Q: What is the target?

A: It is an NYN domain-containing protein from Cyanobacteriota, possibly just one domain of it, and the binder is an 83-residue minibinder. Every structure and binding outcome here is predicted by computation, and none is measured.

Q: These are the sequences.

Target: MQLVPRPSHSSFPENSSLGKTSQYKQLIPSDPEERVVILIDGANLFYAAMQLGMEIDYTRLLQCLTGDRSLVRAYFYTGVDRANEKQQRFLLWMRHNGFRVVSKELIQHPDGSKKADLNIEMAVDMITLSQHCDTIILLSGTGDLTYAVDHVSYRGVKIEVVSLPTMTSDSLIHVSDHFIDLTHLKPNIEKLRPAQERIPD

Starting binder: GNPGSKKTTFTAKTEDKDKNEYNDLARRLITKAINQAEKKLGIPKSELEEFTPDQDDDDILRARIEEKGGKTYLILSLTIEQQ

Modelled complex:
């Protein structure tokens, strides 16, 4: 039970010793003037969701990551297979629900798998967008982005990396300002299912 | 599970030596599991390859990390339900 008034979007934190530590953190205000860009490696997020056993609610994802800050734009980077009708409907939904989709055709490799590497596109966009935001939230774990992250961080843009520790290179973590473990976001970003259709794992 | 249905699980595993390549490792393991399922069950790959982050049946494809002996392993399980 909180014994102090809740802030009404005040910029100062409540410094009461009467509550739990988690209540204390919930009272720290976010800066609504902070401009945020979100960049999402679609494949990385998909594989993280498989590891966590969840299906992503993308509207809740944007809300959770943005908080009270000002979302400039969210970018979703993915390889596409034009014959995959389910993917095409998903990407159409994404475009109408707050995401700019950056796509590249999947290319089949000798091992039979299909791949599209969008790390160059993400790095170029990160550098360009850094001129228009205060914070970049990067949902990726690849060390291939380390140089770009280091570059924009040196120019004064805050970098928050959101991923699983087991899927994130140490070099990327070391050049970021904050690392946020996606495991802790699961309750806030996963789709809610009807209880009767829930399949035990 | 539904009464009268059969579930078959295909598992693929590899050592994760370089976290920079996690997406590549996961992609290759998914492909390996799909190839196993096609060969054993006779289901065309095109039916097995339709997955996205928004799929309702997230229990079909699962991934996990095992750490053993100072090494990290990526393990992927694909479960196919048939009548």
């Amino acid at each position: 039970m909180q014994l102090v008034p809740r802030p009404s979007h005040s910029s100062f934190p409540e410094n009461s010793s009467l509550g739990k530590t988690s209540q204390y953190k919930q009272l720290i205000p976010s800066d609504p003037e902070e401009r945020v860009v979100i960049l999402i490696d679609g494949a990385n997020l998909f594989y993280a969701a498989m590891q966590l056993g969840m299906e992503i609610d993308y509207t809740r994802l944007l809300q959770c990551l943005t908080g009270d800050r000002s979302l400039v734009r969210a970018y979703f980077y993915t390889g596409v297979d034009r014959a995959n009708e389910k993917q095409q409907r998903f990407l159409l939904w994404m475009r109408h629900n707050g995401f700019r989709v950056v796509s590249k055709e999947l290319i089949q490799h000798p091992d039979g798998s299909k791949k599209a590497d969008l790390n160059i596109e993400m790095a170029v966009d990160m550098i360009t967008l850094s001129q228009h935001c205060d914070t970049i939230i990067l949902l990726s774990g690849t060390g291939d982005l380390t140089y770009a992250v280091d570059h924009v961080s040196y120019r004064g843009v805050k970098i928050e990396v959101v991923s699983l520790p087991t899927m994130t290179s140490d070099s990327l973590i070391h050049v970021s300002d904050h690392f946020i473990d996606l495991t802790h976001l699961k309750p806030n970003i996963e789709k809610l299912r009807p209880a009767q259709e829930r399949i035990p794992d | 599970g539904n009464p009268g249905s059969k579930k078959t699980t295909f598992t693929a595993k590899t050592e994760d030596k370089d976290k920079n390549e996690y997406n590549d490792l996961a992609r290759r393991l998914i492909t390996k599991a799909i190839n196993q399922a096609e060969k054993k069950l006779g289901i065309p790959k095109s039916e097995l390859e339709e997955f996205t982050p928004d799929q309702d049946d997230d229990d079909i494809l699962r991934a996990r990390i095992e750490e053993k002996g100072g090494k990290t392993y990526l393990i992927l399980s694909l479960t196919i339900e048939q009548q």

What is the site like?

A: It has a hydrophobic patch, made of target Phe46, Tyr47 and Met50, with polar and charged residues around it. The binder's first helix lies across Tyr47 and forms salt bridges with target Asp111, Lys115 and Asp170. Its second strand runs beside target Met50, and the loop before that strand reaches target Phe46, Glu55 and Phe90.

Q: What does K19L do in the first helix?

A: It is predicted to weaken binding. Binder Lys19 packs against target Thr166 and Thr168, hydrogen-bonds to the Thr168 backbone and forms a salt bridge with Asp170. A leucine side chain can make neither polar contact, which may explain the loss, though the variant cannot be placed reliably.

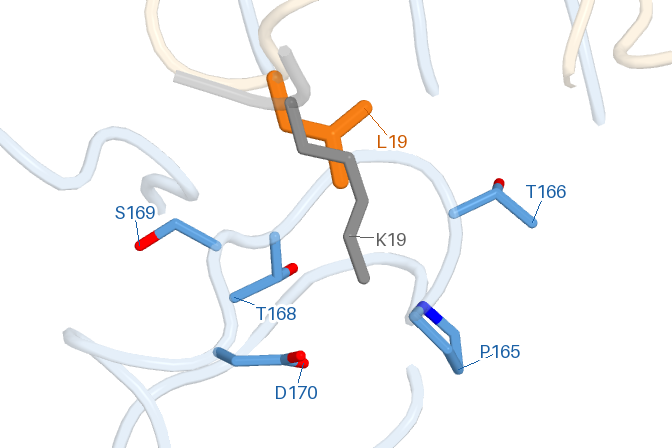
K19L is shown near target Thr166, Thr168 and Asp170, with the old side chain gray, the new one orange and target residues blue. These views use one predicted model apiece and draw its polar contacts as dashes; some don't hold up in repeat predictions, and the text doesn't count them.

Q: And K19Y/N20L?

A: Predicted affinity falls, and the binding geometry is uncertain. Besides the lysine, this removes binder Asn20, which hydrogen-bonds to target Ser169 and the Gly143 backbone. Either substitution could be responsible.

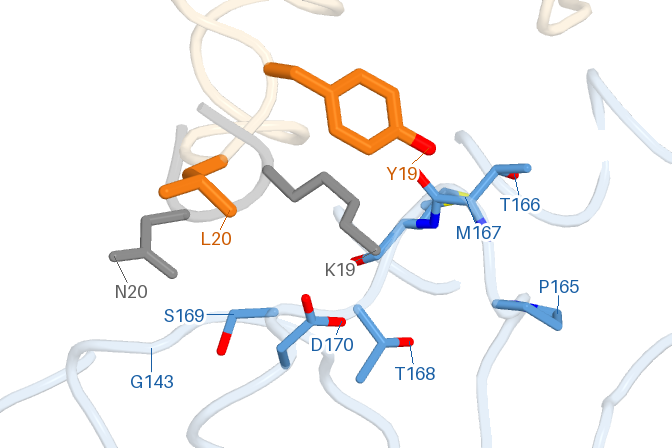
K19Y/N20L is laid onto the earlier design's pose, near target Gly143, Ser169 and Asp170.

Q: What about Q55L/R62S, in the loop and second strand?

A: Computed binding goes down sharply. In the starting binder, Gln55 only grazes target Glu55 and Lys86, while Arg62 rests against target Gly53. These modest contacts do not explain so large a drop, and the variant has no dependable pose to inspect.

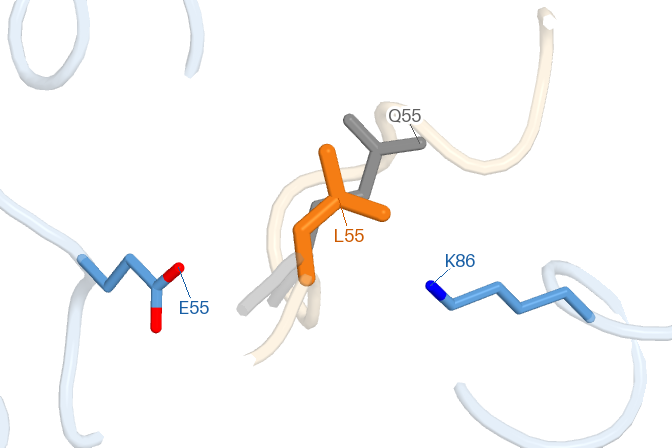
Q55L is shown with target Glu55 and Lys86.

Q: How does L61N fare, in the second strand?

A: It is predicted to be deleterious. Binder Leu61 sits against target Phe46 and Met50, and a polar amide probably suits that greasy surface poorly. Where the asparagine would settle is unclear.

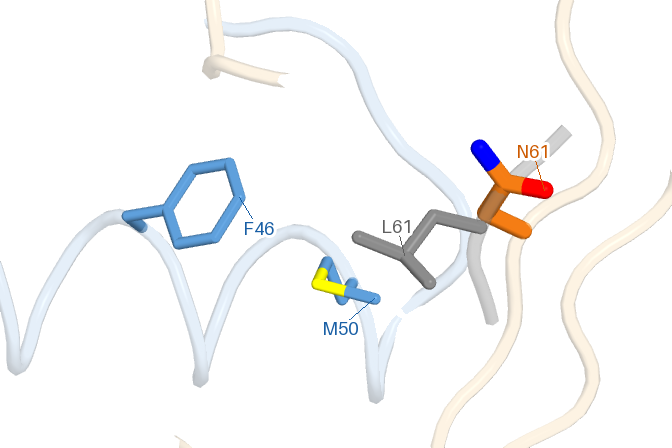
L61N is shown beside target Phe46 and Met50.

Q: What happens with P53S/D54G in the loop?

A: Predicted affinity rises greatly, and this variant replaces the start as the running best. Binder Pro53 lay against target Phe46, Tyr58 and Phe90, and binder Asp54 against Phe90. Now Ser53 hydrogen-bonds to target Asn84, while Gly54 makes little contact. In the binder's second helix, Glu49 gains a salt bridge to target Lys114, despite nearing Asp81, and Glu50 bonds to the target Lys86 backbone. A more flexible loop may allow this rearrangement, but neither substitution can be credited alone.

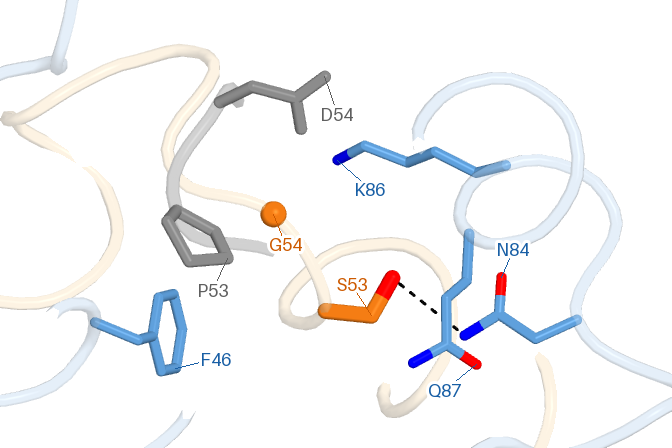
P53S/D54G is shown with the old binder laid onto the new pose, near target Phe46, Asn84, Lys86 and Gln87.

Q: What does Q55L do alone on that background?

A: The modelled interaction gets much weaker. Binder Gln55 packs against target Phe46, whereas leucine moves to Phe90, and the hydrogen bond from binder Ser53 to target Asn84 disappears. The hydrophobic side chain may pull the loop out of a favorable arrangement.

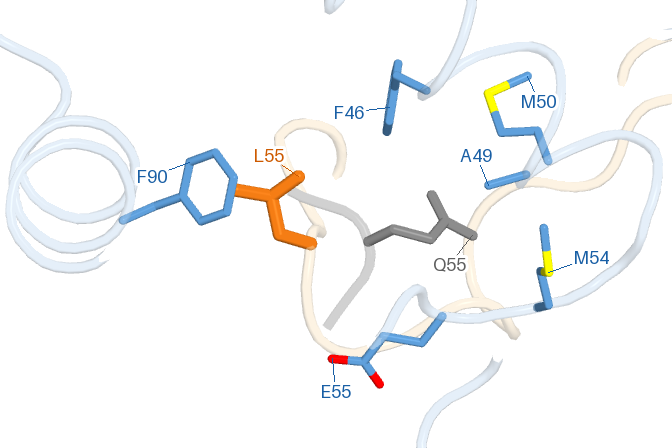
Q55L is shown among target Phe46, Met50, Glu55 and Phe90.

Q: And K19Q, back in the first helix?

A: It is predicted to be strongly deleterious, with no trustworthy placement on the target. Glutamine can hydrogen-bond but cannot replace the salt bridge to target Asp170. Since leucine also loses ground here, as does tyrosine within a pair, the positive charge probably matters.

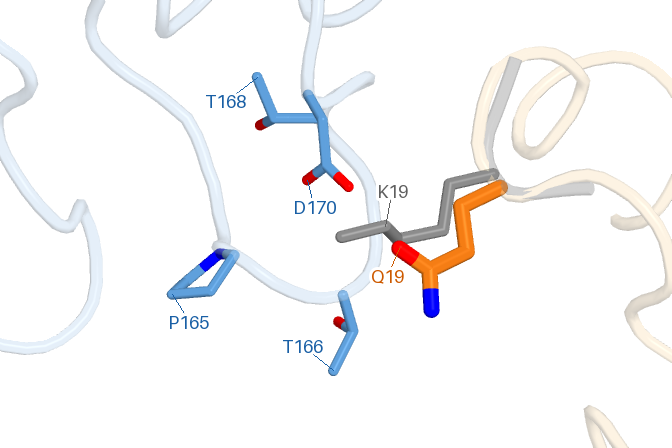
K19Q is laid onto the earlier design's pose, near target Thr166, Thr168 and Asp170.

Q: What about A63K in the second strand?

A: Predicted affinity falls steeply. Binder Ala63 nestles against target Met50, and their backbones share a hydrogen bond. Such a close approach may leave no room for a long, charged side chain, although the variant's pose is too uncertain to confirm that.

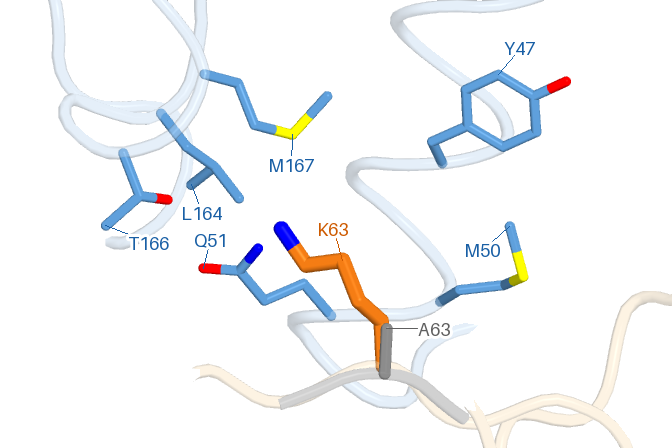
A63K is laid onto the earlier design's pose, near target Tyr47, Met50 and Gln51.

Q: How does the loop substitution D56A fare?

A: It is predicted to be beneficial and joins the running best. Binder Asp56 had a salt bridge to target Lys86 but also sat near the negative Glu55. Alanine instead packs against target Phe46. Less repulsion and a new hydrophobic contact apparently outweigh the lost bridge and the lost hydrogen bonds from binder Glu50 and Phe51 to target Lys86.

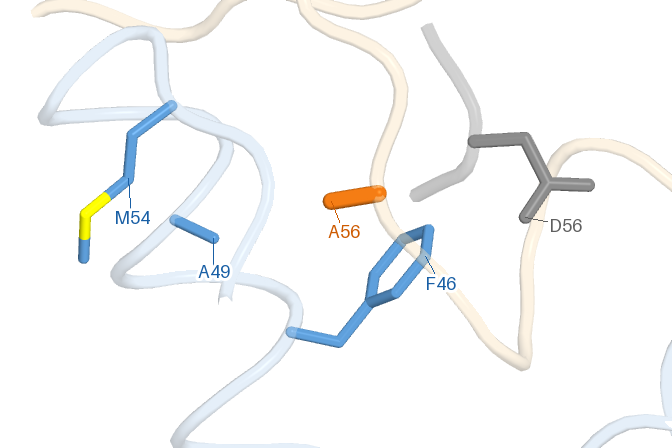
D56A is shown with the old binder laid onto the new pose, near target Phe46, Ala49 and Met54.

Q: And D58P, further along the loop?

A: Computed binding goes up, so this is carried forward too. Binder Asp58 touched target Gly53 and paired with Arg193, but it also lay near Glu55. Proline gives up the salt bridge and lies along target Gly53, Met54 and Glu55. It plausibly helps by removing repulsion and stiffening this stretch.

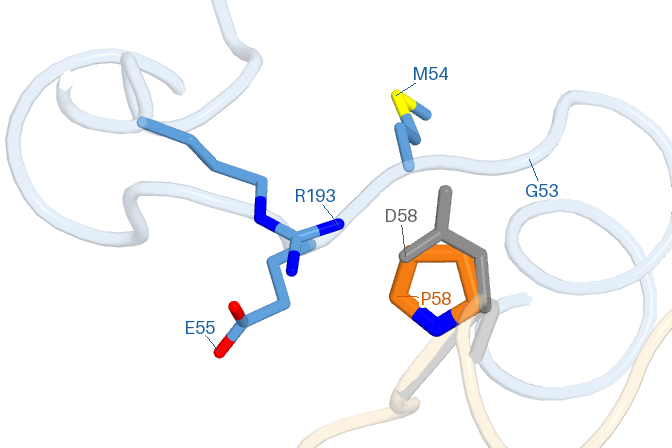
D58P is shown with target Gly53, Met54, Glu55 and Arg193.

Q: What does F51L/D59H do, in the second helix and loop?

A: The pair is predicted to be neutral and is not kept. Binder Phe51 hardly reaches the target, and Leu51 bonds to target Lys86 through its backbone. Binder Asp59 has a salt bridge to target Arg193, which histidine trades for a hydrogen bond to the Glu197 backbone and contact with Ile199. The gains and losses may cancel.

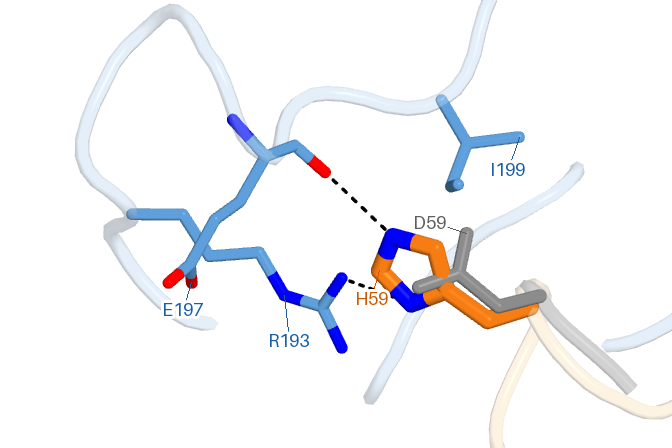
D59H is shown with target Arg193, Glu197 and Ile199.

Q: What about I65R in the second strand?

A: Predicted affinity stays about level, leaving the running best unchanged. Binder Ile65 contacts target Gln51 and Thr166, and arginine keeps only Thr166. Its long aliphatic stem may be an adequate stand-in.

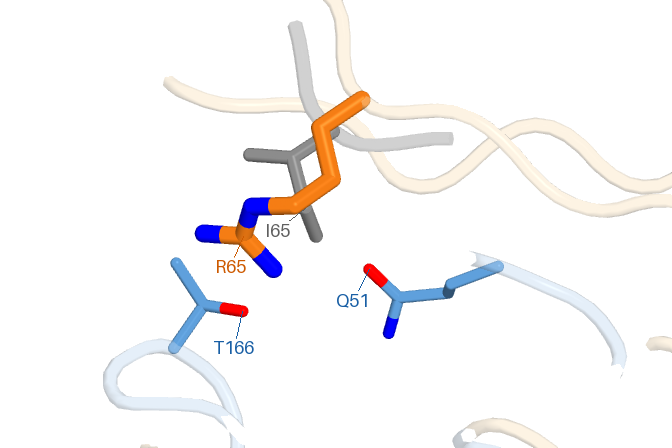
I65R is shown beside target Gln51 and Thr166.

Q: And F51I by itself?

A: Computed binding is essentially unchanged, so Phe51 stays. Like leucine, isoleucine replaces glancing contacts with target Phe46 and Lys86 with a backbone hydrogen bond to Lys86. This side chain seems to contribute little, at least among these hydrophobic choices.

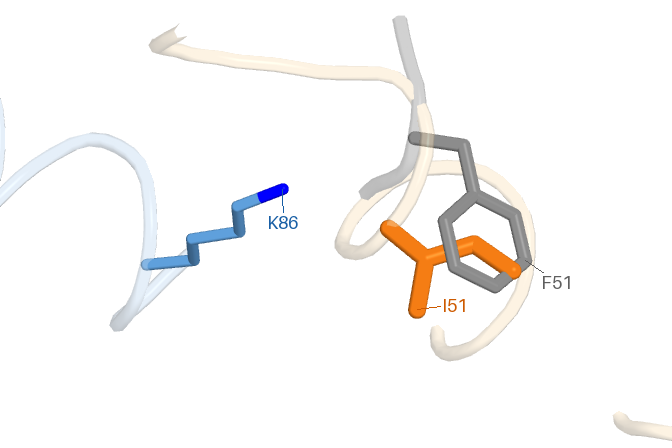
F51I is shown next to target Lys86.

Q: How does G54Y/Q55K fare in the loop?

A: It is predicted to weaken binding. Tyrosine covers target Lys86, Gln87 and Phe90, where glycine made little contact. Lys55 forms a salt bridge with target Glu55 but lacks the glutamine's hydrogen bond to the target Ile56 backbone. Binder Asn23 also loses hydrogen bonds to target Asp41 and Asn44, so the local gains may disturb the fit elsewhere.

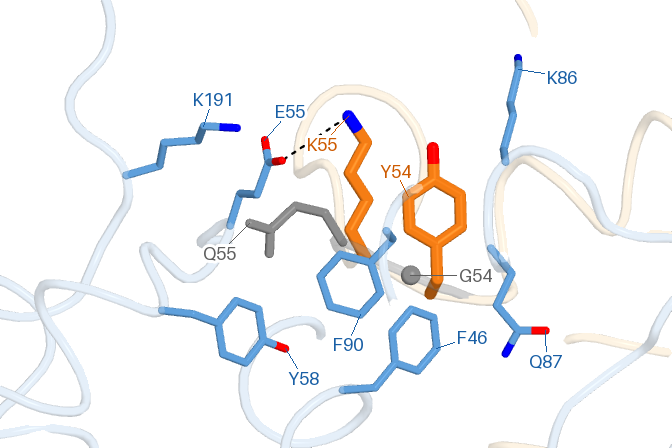
G54Y/Q55K is shown with target Glu55, Lys86, Gln87 and Phe90.

Q: What happens with S53R?

A: The modelled interaction gets far weaker. Arginine keeps the serine's contact with target Gln87 and reaches Leu106, but loses the hydrogen bond to Asn84. Binder Gln55 also lets go of target Glu55 and Ile56, suggesting that the bulky residue displaces the loop.

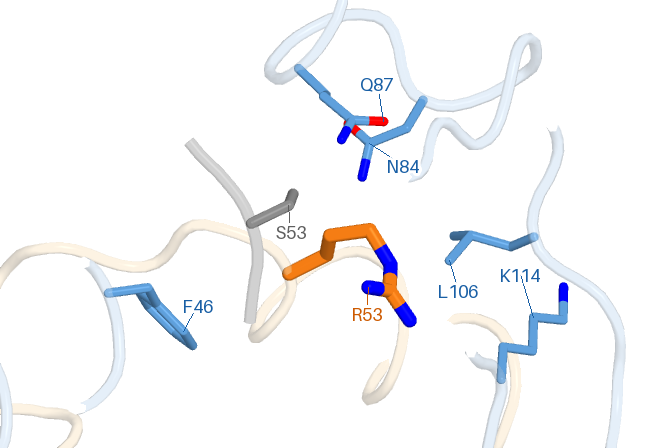
S53R is shown with target Asn84, Gln87 and Leu106.

Q: And Q55K/A63N, in the loop and second strand?

A: Computed binding drops a long way. Binder Lys55 again trades the hydrogen bond to target Ile56 for a bridge to Glu55, now near the like-charged target Lys191. Binder Asn63 still touches target Met50 and bonds to the Gln51 backbone, but the backbone pairing with Met50 is gone. Binder Asn23 loses its bonds to target Asp41 and Asn44 as well. The shares of the two substitutions cannot be separated.

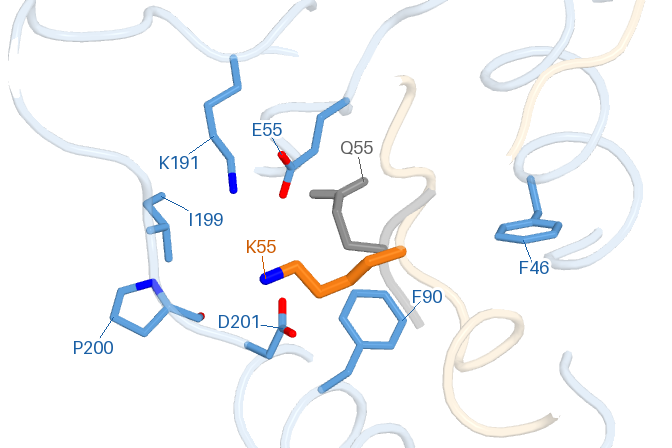
Q55K is shown with target Glu55, Phe90 and Lys191.

Q: What about D16L/L76V, in the loop before the first helix and in the third strand?

A: The pair is predicted to strengthen binding and becomes the running best. Binder position 16 only brushes target Thr166 with either side chain, and Val76 contacts target Met50 as leucine did. Binder Asn23 even loses its hydrogen bond to target Asp41, so the contacts do not explain the gain.

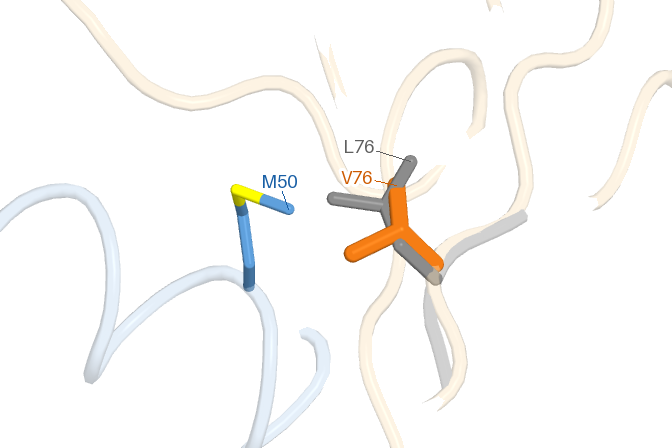
L76V is shown beside target Met50.

Q: What does T31F do in the first helix?

A: It is predicted to be neutral and is not carried forward. Binder Thr31 rests on target Gly112 and Ser113, and phenylalanine extends that contact to Asp111. This polar surface probably offers an aromatic ring little.

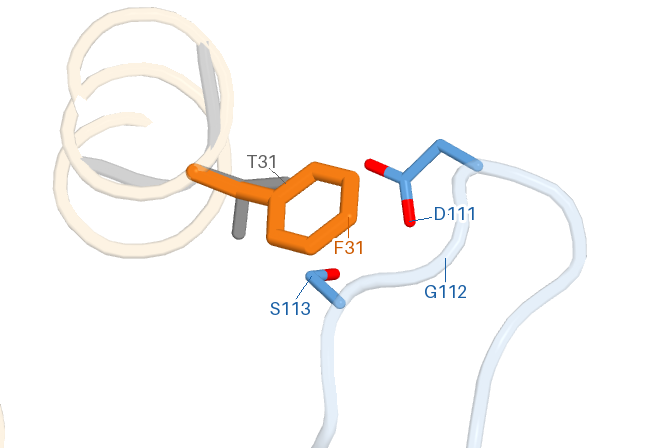
T31F is shown with target Asp111, Gly112 and Ser113.

Q: Which variant ranks highest overall?

A: The one carrying D16L/P53S/D54G/D56A/D58P/L76V. Its predicted binding is far stronger than that of the start, and its interface is modelled with confidence.

Final binder: GNPGSKKTTFTAKTELKDKNEYNDLARRLITKAINQAEKKLGIPKSELEEFTSGQADPDILRARIEEKGGKTYLIVSLTIEQQ

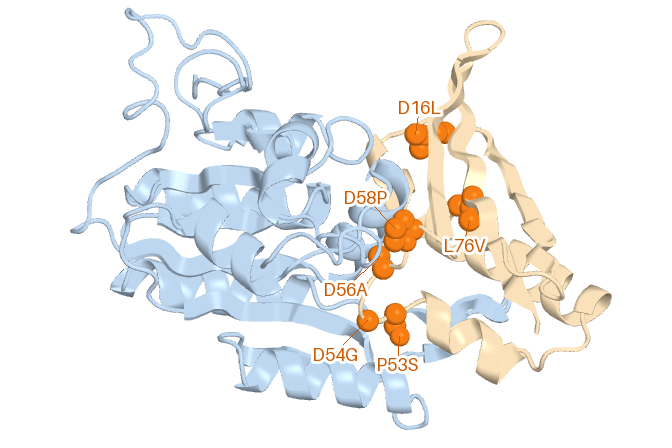
The whole final complex is shown with the target pale blue, the binder pale orange and the side chains that differ from the start as orange spheres.

Q: So what does this target want from a binder?

A: The predictions favor hydrophobic cover for target Phe46, Tyr47 and Met50, supplied by binder Ala26, Ile30, Ala56, Leu61, Ala63 and Val76. Position 61 appears to need a nonpolar side chain, and position 63 a small one that lets its backbone pair with target Met50. On the binder's first helix, they favor lysine at 19, facing target Asp170. Binder Asn20, Tyr22, Asn23 and Asp24 add polar contacts, though no variant isolates their value.

In the binder's loop, the favored arrangement has small residues at 53 and 54, with Ser53 bonding to target Asn84, and glutamine at 55, bonding to the target Ile56 backbone. Alanine at 56 and proline at 58 are preferred to aspartates near target Glu55, even at the cost of salt bridges. Binder positions 31, 51 and 65 tolerate the substitutions tried.

The predictions argue against removing the charge at 19, making 61 polar, enlarging 63, or placing arginine at 53 or leucine at 55. An added contact does not reliably raise predicted affinity, especially when existing hydrogen bonds are lost along with it.